Tuning a minibinder against the response regulator inhibitor for the tor operon

The binder covered a patch of the target made of a helix and the neighbouring strands and loops, where a tyrosine and several small hydrophobic side chains lay among lysines and an arginine. The target was the response regulator inhibitor for the tor operon, from Enterobacterales, and the binder was a helical protein of 84 residues. All structures and binding effects described here were computed, not measured.

Target sequence: MKNQLIQNDQASRLVDMKFMCAQSGLSKAYFYKLVAAGLLPKPIKFGRASRWPYSDYQGLVAKLEANRTSVADQTD

Starting binder: SYSPNDIFLRALDILAEDDEDAVEVVETIINALRRRLRRRGKMSKEIQEKFEKLIKLIKEAKENPDLKDEVMELIAELMILVRQ

Computed backbone of the complex, before any changes:
């Protein structure tokens, strides 16, 4: 049996820019800057509509969390 | 003194602002950046094609504000290419 594992990425929840902005409190420009930086993948296009798998947004949050410095309590 | 990356970032900010002349200002900025990159020998065929697509989309966006997000997306893609 040679089944390709065709992931059901289409069954993944898709989100748009409005969702990501609302969820994070960050601007549209900020997210496109993250696309340019390679931290957020470019969107999937449905005609003119742009969507990201929710896992891309979650992965972005994980990347940003991993990039923050270690515990940054600076003591005098 | 302004790097290509800084210019692209400014274009994204201008498009995200709700100013009535945003698309015209960005067209001016993008055309100037294209000339600068050509002058510096940084205009690969792929980058040139992406700039042509971007400039065409900007002109369409003057008549169709729904295209502003697509303009921003294409700017982000072009930033990736130019940075390489």
């Amino acid at each position: 049996m040679k089944n390709q594992l065709i992931q059901n990425d289409q069954a993944s929840r898709l989100v748009d820019m409005k969702f990501m902005c609302a969820q994070s409190g960050l601007s549209k420009a900020y997210f496109y800057k993250l696309v340019a930086a390679g931290l957020l993948p470019k969107p999937i296009k449905f005609g003119r509509a742009s969507r990201w798998p929710y896992s891309d947004y979650q992965g972005l949050v994980a990347k940003l969390e991993a990039n923050r410095t270690s515990v940054a309590d600076q003591t005098d | 003194s302004y790097s290509p990356n800084d210019i692209f970032l400014r274009a994204l900010d201008i498009l995200a602002e709700d100013d009535e002349d945003a698309v015209e200002v960005v067209e001016t900025i993008i055309n100037a950046l294209r000339r600068r990159l050509r002058r510096r020998g940084k205009m690969s065929k792929e980058i040139q094609e992406k700039f042509e697509k971007l400039i065409k989309l900007i002109k369409e966006a003057k008549e169709n504000p729904d295209l502003k997000d697509e303009v921003m997306e294409l700017i982000a893609e072009l930033m990736i290419l130019v940075r390489q």

Each step made replacements in the baseline, the best design up to that point, and was compared with it. Replacements always refer to the binder.

The first step was A76G+R83L, both in helix 4. Ala76 had rested against the target's Val35 and Ala36, and Arg83 had hydrogen-bonded to the Ala36 backbone. The variant was predicted to hold the target far more loosely than the baseline did, and no reliable binding pose emerged. Glycine removes a packing methyl group and leucine's side chain cannot hydrogen-bond, so either could have been responsible.

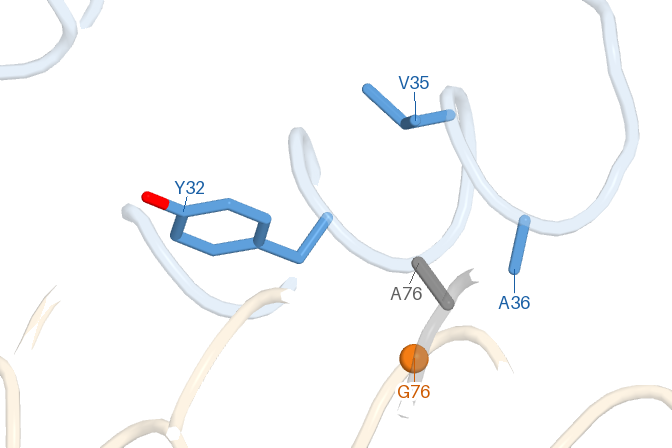
A76G beside target Tyr32, Val35 and Ala36, with the old side chain gray, the new one orange and target residues blue. The close-ups each come from a single predicted structure, whose polar contacts are dashed; the text follows the consensus of the predictions, so the two can differ.

D18G+S44T changed two loop residues that had no lasting contact with the target. The pair was predicted to enhance affinity and became the baseline. Neither new residue engaged the target, so the contacts did not explain the gain.

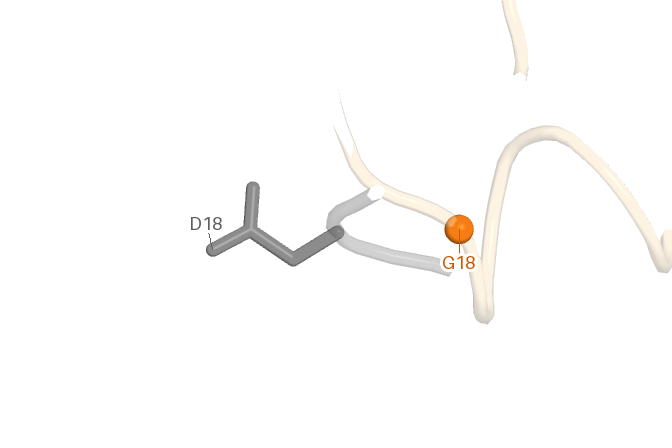
D18G, with no target residue near enough to draw.

Next came A16I+E77R. Ala16, in helix 1, had touched the target's Ala29, and Glu77, in helix 4, had lain against its Lys42. This was a large predicted downgrade, with no dependable pose. Isoleucine may have crowded Ala29, or arginine may have been repelled by the target's lysines.

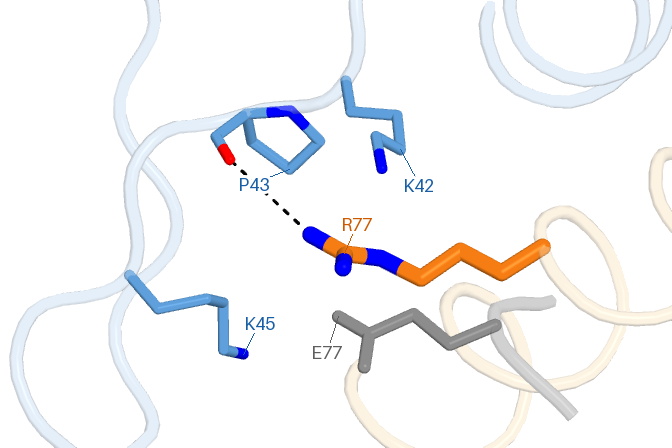
E77R near target Lys42, Pro43 and Lys45.

D13H+R83Y replaced Asp13, in helix 1, which formed a salt bridge with the target's Lys33, and Arg83, the partner of the Ala36 backbone. The predicted result was much poorer binding, and the binder could not be placed with confidence. Histidine lacks aspartate's negative charge and tyrosine lacks arginine's flexible reach, so both polar links may have failed.

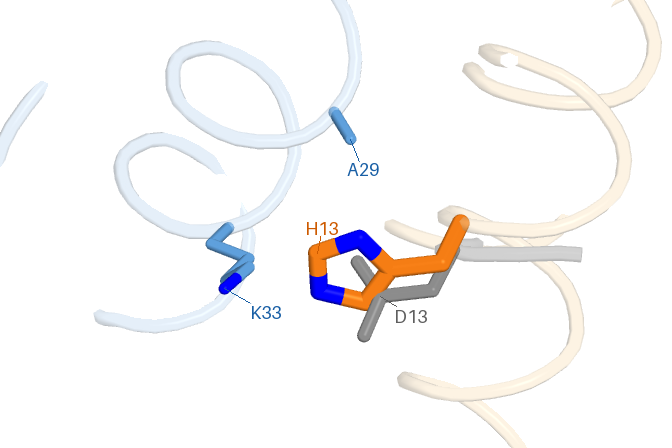
D13H near target Ala29 and Lys33.

In E73L+M79F, both in helix 4, Glu73 had lain against the target's Tyr32 and Pro43, paired with Lys45 and hydrogen-bonded to Ser50. Met79 had touched Ala36. Computed affinity decreased. Leu73 traded the polar bonds for packing against Tyr32, Pro43 and Lys45, Phe79 stayed on Ala36, and Arg83 gained contact with the target's Ala37. Either the lost bonds or the bulky ring could have outweighed that addition.

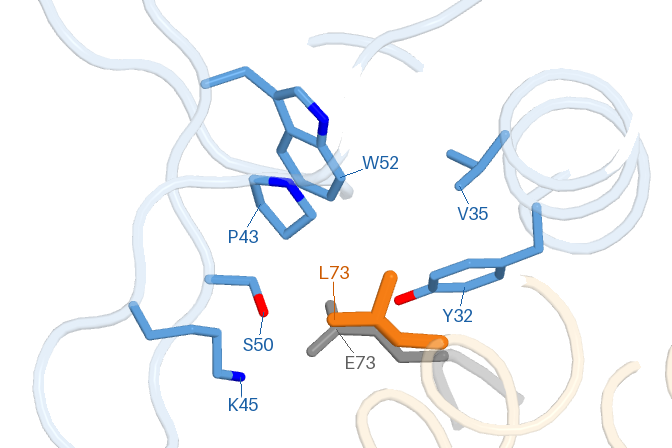
E73L among target Tyr32, Pro43, Lys45 and Ser50.

D13R+E73I changed the acids that paired with the target's Lys33 and Lys45. The modelled grip was far looser than the baseline's, with no trustworthy pose. Arginine would have put a positive charge beside Lys33, and isoleucine, branched close to the backbone, may have fitted poorly against Tyr32.

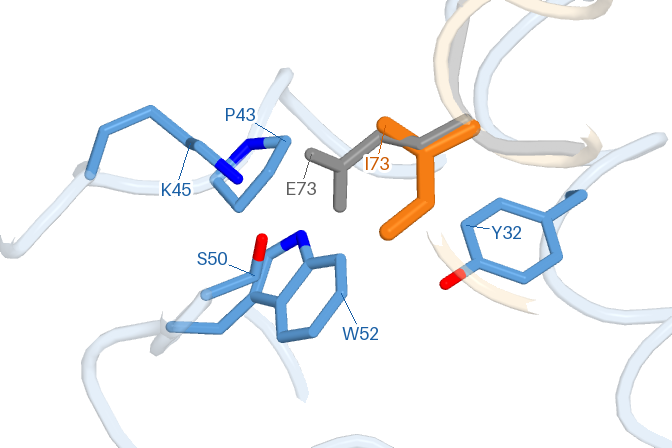
E73I, laid onto the earlier design's pose, near target Tyr32, Pro43, Lys45 and Ser50.

I58L+E73L combined a replacement in helix 3, where Ile58 had no stable target contact, with leucine again in place of the Glu73 that bonded to the target's Lys45 and Ser50. It was predicted to enhance affinity and became the baseline. Leu58 stayed off the interface, while Leu73 lay against Tyr32, Pro43 and Lys45. A ring, a proline and a lysine's hydrocarbon stem plausibly suit a nonpolar neighbour. The contrast with E73L+M79F suggested that Phe79 had hurt, Leu58 had helped, or both.

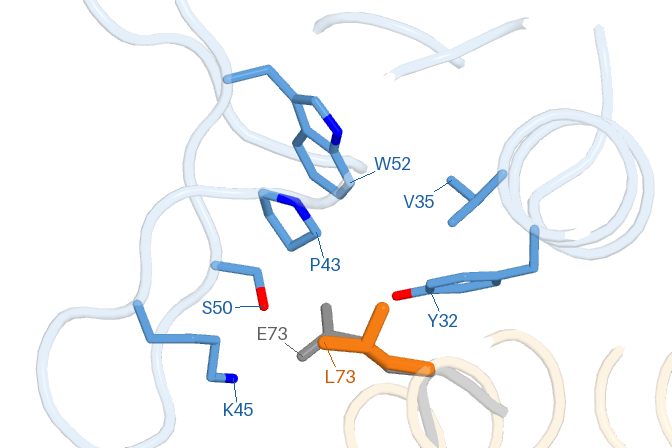
E73L beside target Tyr32, Val35, Pro43 and Lys45.

M72F+R83G altered Met72, which spanned the target's Lys28, Ala29 and Tyr32 from helix 4, and Arg83, bonded to the Ala36 backbone. It amounted to a major downgrade in predicted binding. Phe72 kept the same neighbours, but Gly83 lost hold of the target. The binder's Leu12 and Asp69 also lost contacts with Tyr32, and Ala16 left Ala29, suggesting that the rigid ring may have wedged the surfaces apart.

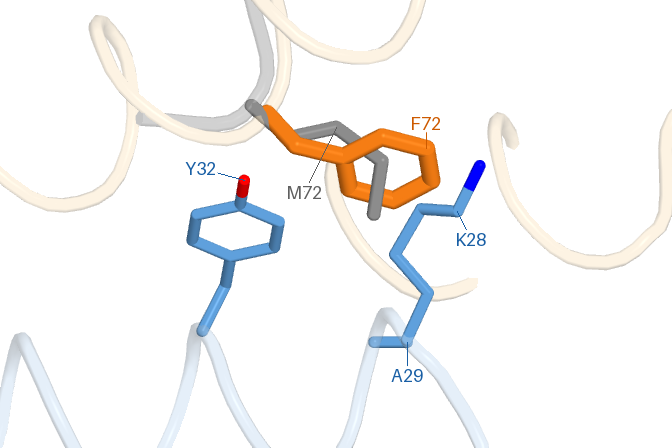
M72F against target Lys28, Ala29 and Tyr32.

E70L+L73Q replaced Glu70, in helix 4, which lay along the target's Arg48 and formed a salt bridge with it, and Leu73, which touched Tyr32, Pro43 and Lys45. The prediction was much poorer binding, without a credible pose. Removing a charge beside arginine and putting an amide into a largely nonpolar site could each have contributed.

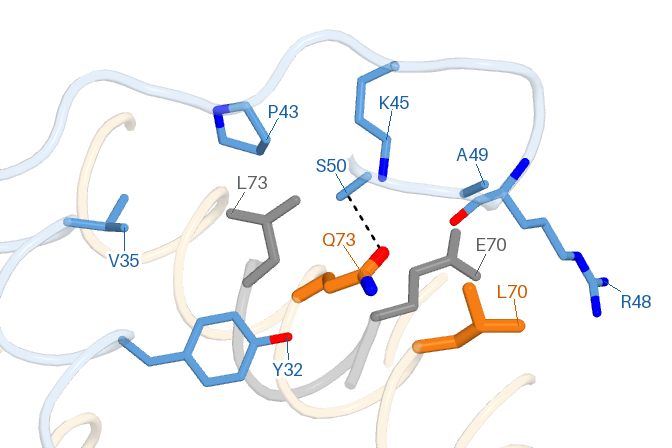
L73Q and E70L near target Tyr32, Pro43, Lys45 and Arg48.

In A16G+E49R, Ala16 had rested on the target's Ala29, whereas Glu49, in helix 3, had no regular partner on the target. Predicted affinity increased, and this became the baseline. Gly16 only grazed Ala29, and Arg49 stayed off the interface. Close packing at position 16 seemed dispensable, but the contacts gave no reason for the gain.

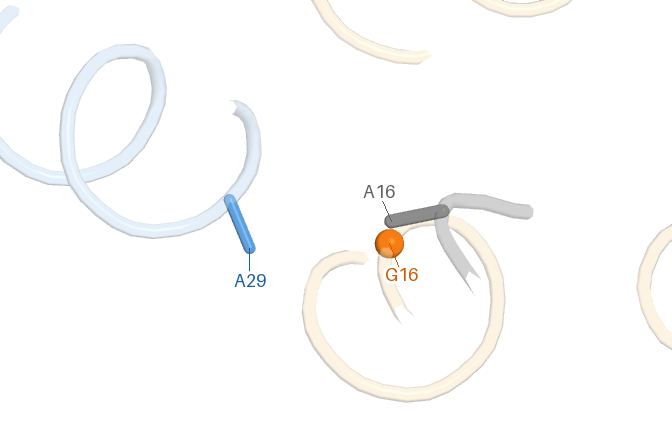
A16G beside target Ala29.

E60I+R83I changed Glu60, in helix 3, which by then formed a salt bridge with the target's Arg48, and Arg83, which reached the Ala36 backbone. The binder was expected to hold on far more loosely than the baseline. Neither isoleucine kept a lasting target contact, probably because a short hydrocarbon side chain could not reproduce either polar link.

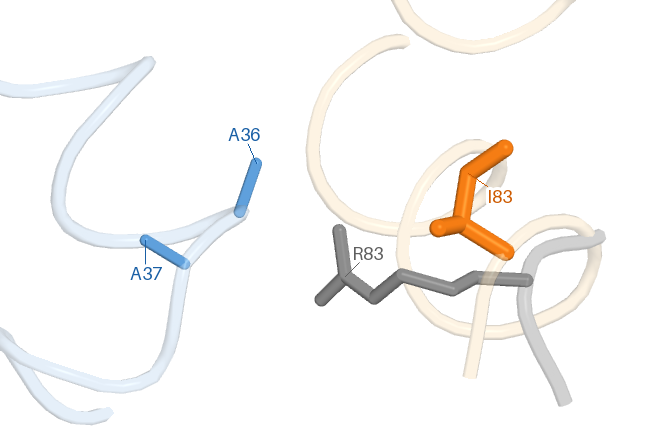
R83I near target Ala36 and Ala37.

E60H+E70Y replaced both glutamates that paired with the target's Arg48. This was predicted to reduce affinity. His60 lost contact, and Tyr70 lay against Arg48 without a salt bridge. The binder's Glu77 shifted from Lys42 to a salt bridge with Lys45, which may have partly offset the lost charge pairing.

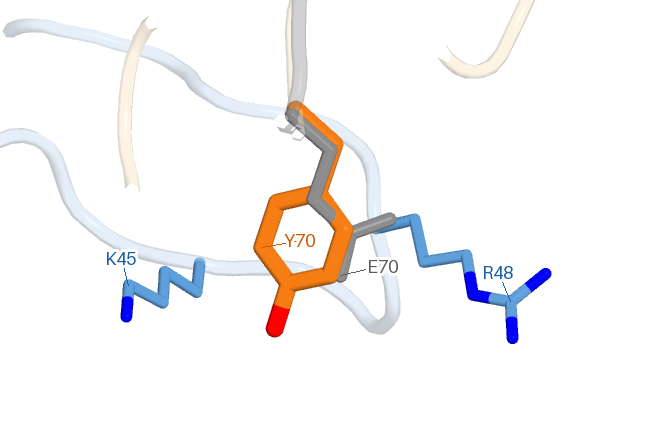
E70Y near target Lys45 and Arg48.

E70W+L73M changed the Glu70 paired with the target's Arg48 and the Leu73 seated on Tyr32, Pro43 and Lys45. It counted as a large predicted downgrade. Trp70 still touched Arg48, while Met73 kept Tyr32 and Pro43 but exchanged Lys45 for Val35. Extra hydrophobic bulk apparently did not make up for the missing salt bridge, though methionine's altered fit may also have mattered.

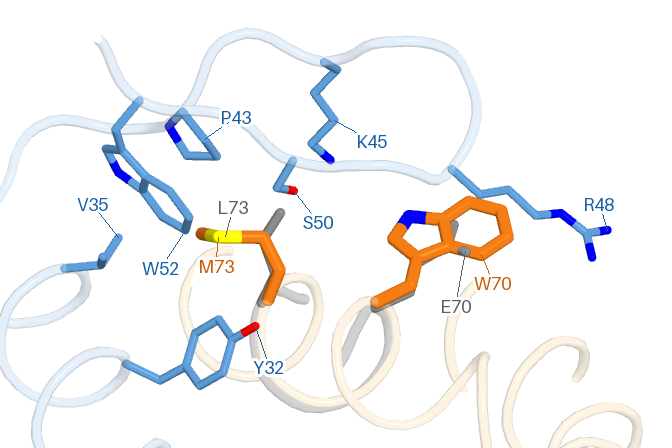
L73M and E70W near target Tyr32, Val35, Pro43, Lys45 and Arg48.

In L12Y+E70D, Leu12 had pressed against the target's Tyr32 and Lys33 from helix 1, and Glu70 had both touched and paired with Arg48. Modelled binding was much poorer. Tyr12 kept its neighbours, and Asp70 kept the salt bridge but not the packing. Elsewhere, the binder's Leu67 left Arg48, Met72 left Lys28, and Asp69 lost its backbone hydrogen bond to Tyr32. The larger ring may have displaced helix 4.

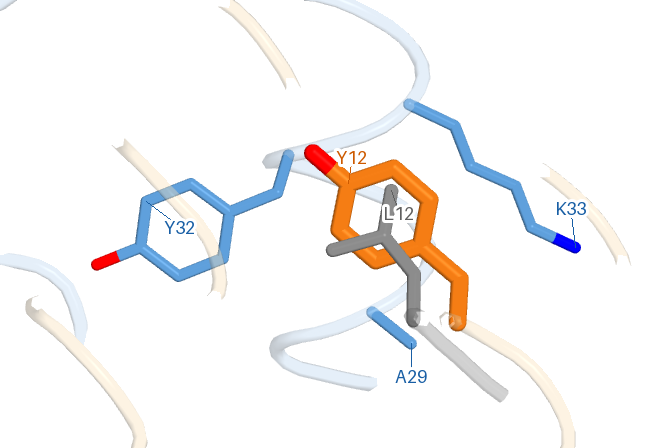
L12Y beside target Ala29, Tyr32 and Lys33.

D13E+E70D lengthened the acid paired with the target's Lys33 and shortened one paired with Arg48. Predicted affinity decreased. Both salt bridges survived, and Glu13 added packing on Lys33, but Asp70 no longer lay along Arg48. With the charges unchanged, side-chain length seemed to matter at one or both positions.

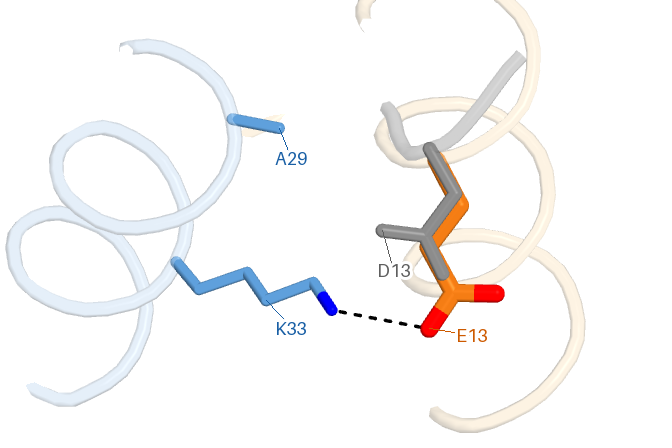
D13E near target Ala29 and Lys33.

D13M+E60V replaced the acids paired with the target's Lys33 and Arg48 by nonpolar residues. The computed hold was far looser than the baseline's. Met13 merely brushed the target's Ala29, Val60 made no lasting contact, and the binder's Glu70 also lost its salt bridge to Arg48. Losing charge pairing on both sides of the patch was the likely cause.

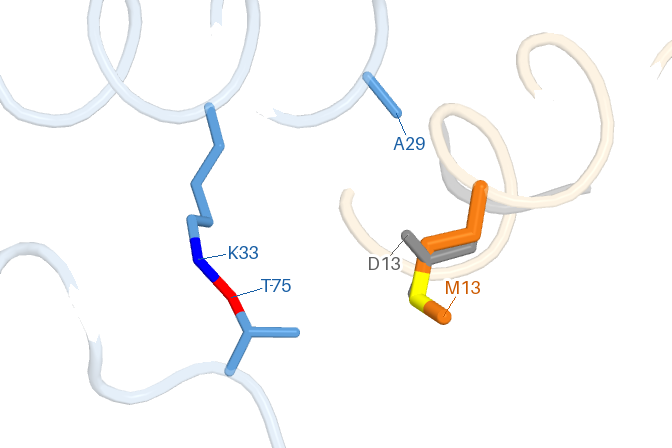
D13M near target Ala29 and Lys33.

E70H+E77Q changed Glu70, partner of the target's Arg48, and Glu77, which lay against Lys42. It was predicted to reduce affinity sharply and gave no reliable pose. Glutamine is close to glutamate in shape, so the loss of negative charge at either site was a plausible explanation.

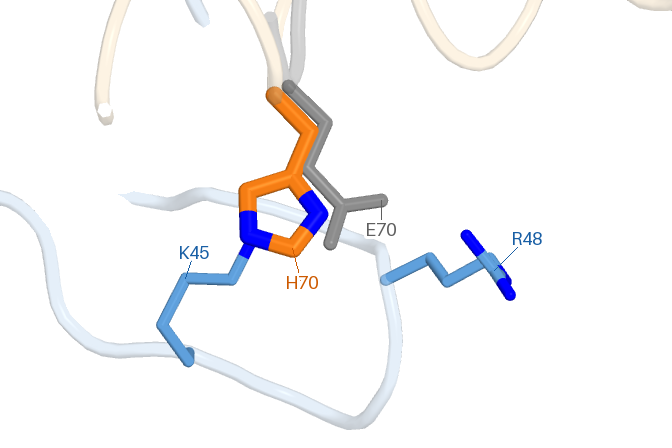
E70H near target Lys45 and Arg48.

L9S+T44S replaced Leu9, which touched the target's Lys33 from helix 1, and restored serine at a loop position away from the interface. It was about neutral for predicted binding, and the baseline stayed. Ser9 hydrogen-bonded to Lys33, perhaps compensating for the lost packing, while the binder's Glu77 slipped off Lys42.

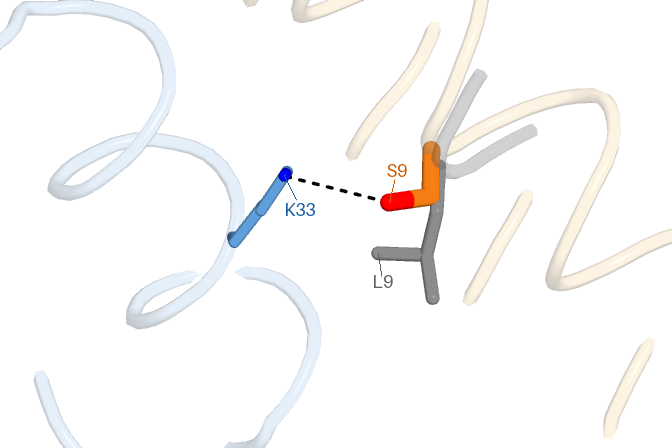
L9S beside target Lys33.

L12M+E77K changed Leu12, which rested on the target's Tyr32 and Lys33, and Glu77, next to Lys42. The predicted outcome was much poorer binding, with no dependable pose. A positive charge among the target's lysines was the likelier problem, although methionine could not be cleared.

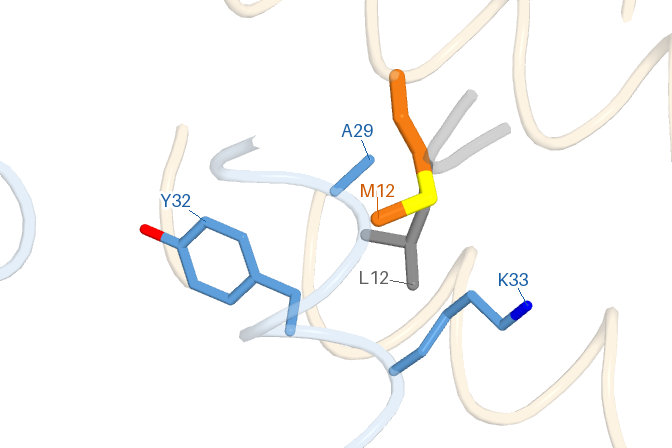
L12M near target Ala29, Tyr32 and Lys33.

The best design overall carried D18G+S44T, I58L+E73L and A16G+E49R. It was predicted to bind far better than the starting binder, with a confidently modelled interface. Of its replacements, only Leu73 sat firmly against the target.

Final binder: SYSPNDIFLRALDILGEGDEDAVEVVETIINALRRRLRRRGKMTKEIQRKFEKLIKLLKEAKENPDLKDEVMLLIAELMILVRQ

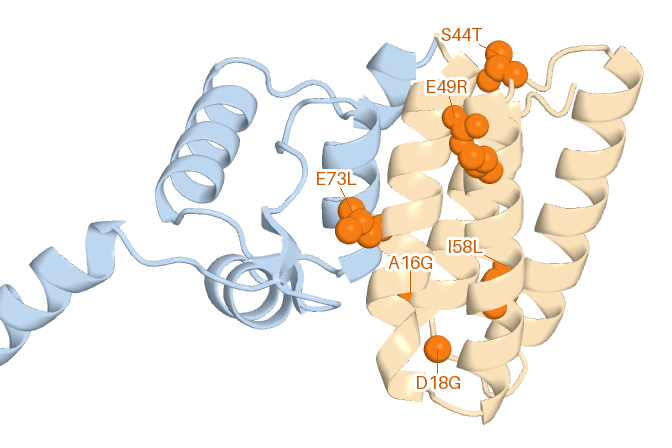
The final complex, with the target pale blue, the binder pale orange and side chains that differ from the start as orange spheres.

The predictions favored a nonpolar core ringed by acids, though paired replacements left each position's contribution an inference. In the core, the binder's Leu12, Met72 and Leu73 surrounded the target's Tyr32, while Ala76, Met79 and Ile80 covered Ala36. Leucine was the favored choice at 73, over variants carrying isoleucine, glutamine or methionine, and designs with aromatic rings at 12, 72 or 79 fared worse.

Around the rim, the predictions favored Asp13 facing the target's Lys33, Glu60 and Glu70 facing Arg48, and Glu77 near Lys42 and Lys45. The binder's Asp69, paired with Lys28, and Leu67, against Arg48, completed the rim but were never varied. Arg83 was the useful positive charge, reaching the target's Ala36 backbone, and every design without it fared far worse. Position 9 tolerated serine, and position 16 was best kept small. Above all, the predictions argued against neutralizing or reversing the acids at 13, 60, 70 and 77, shortening Glu70, or adding bulk to the core.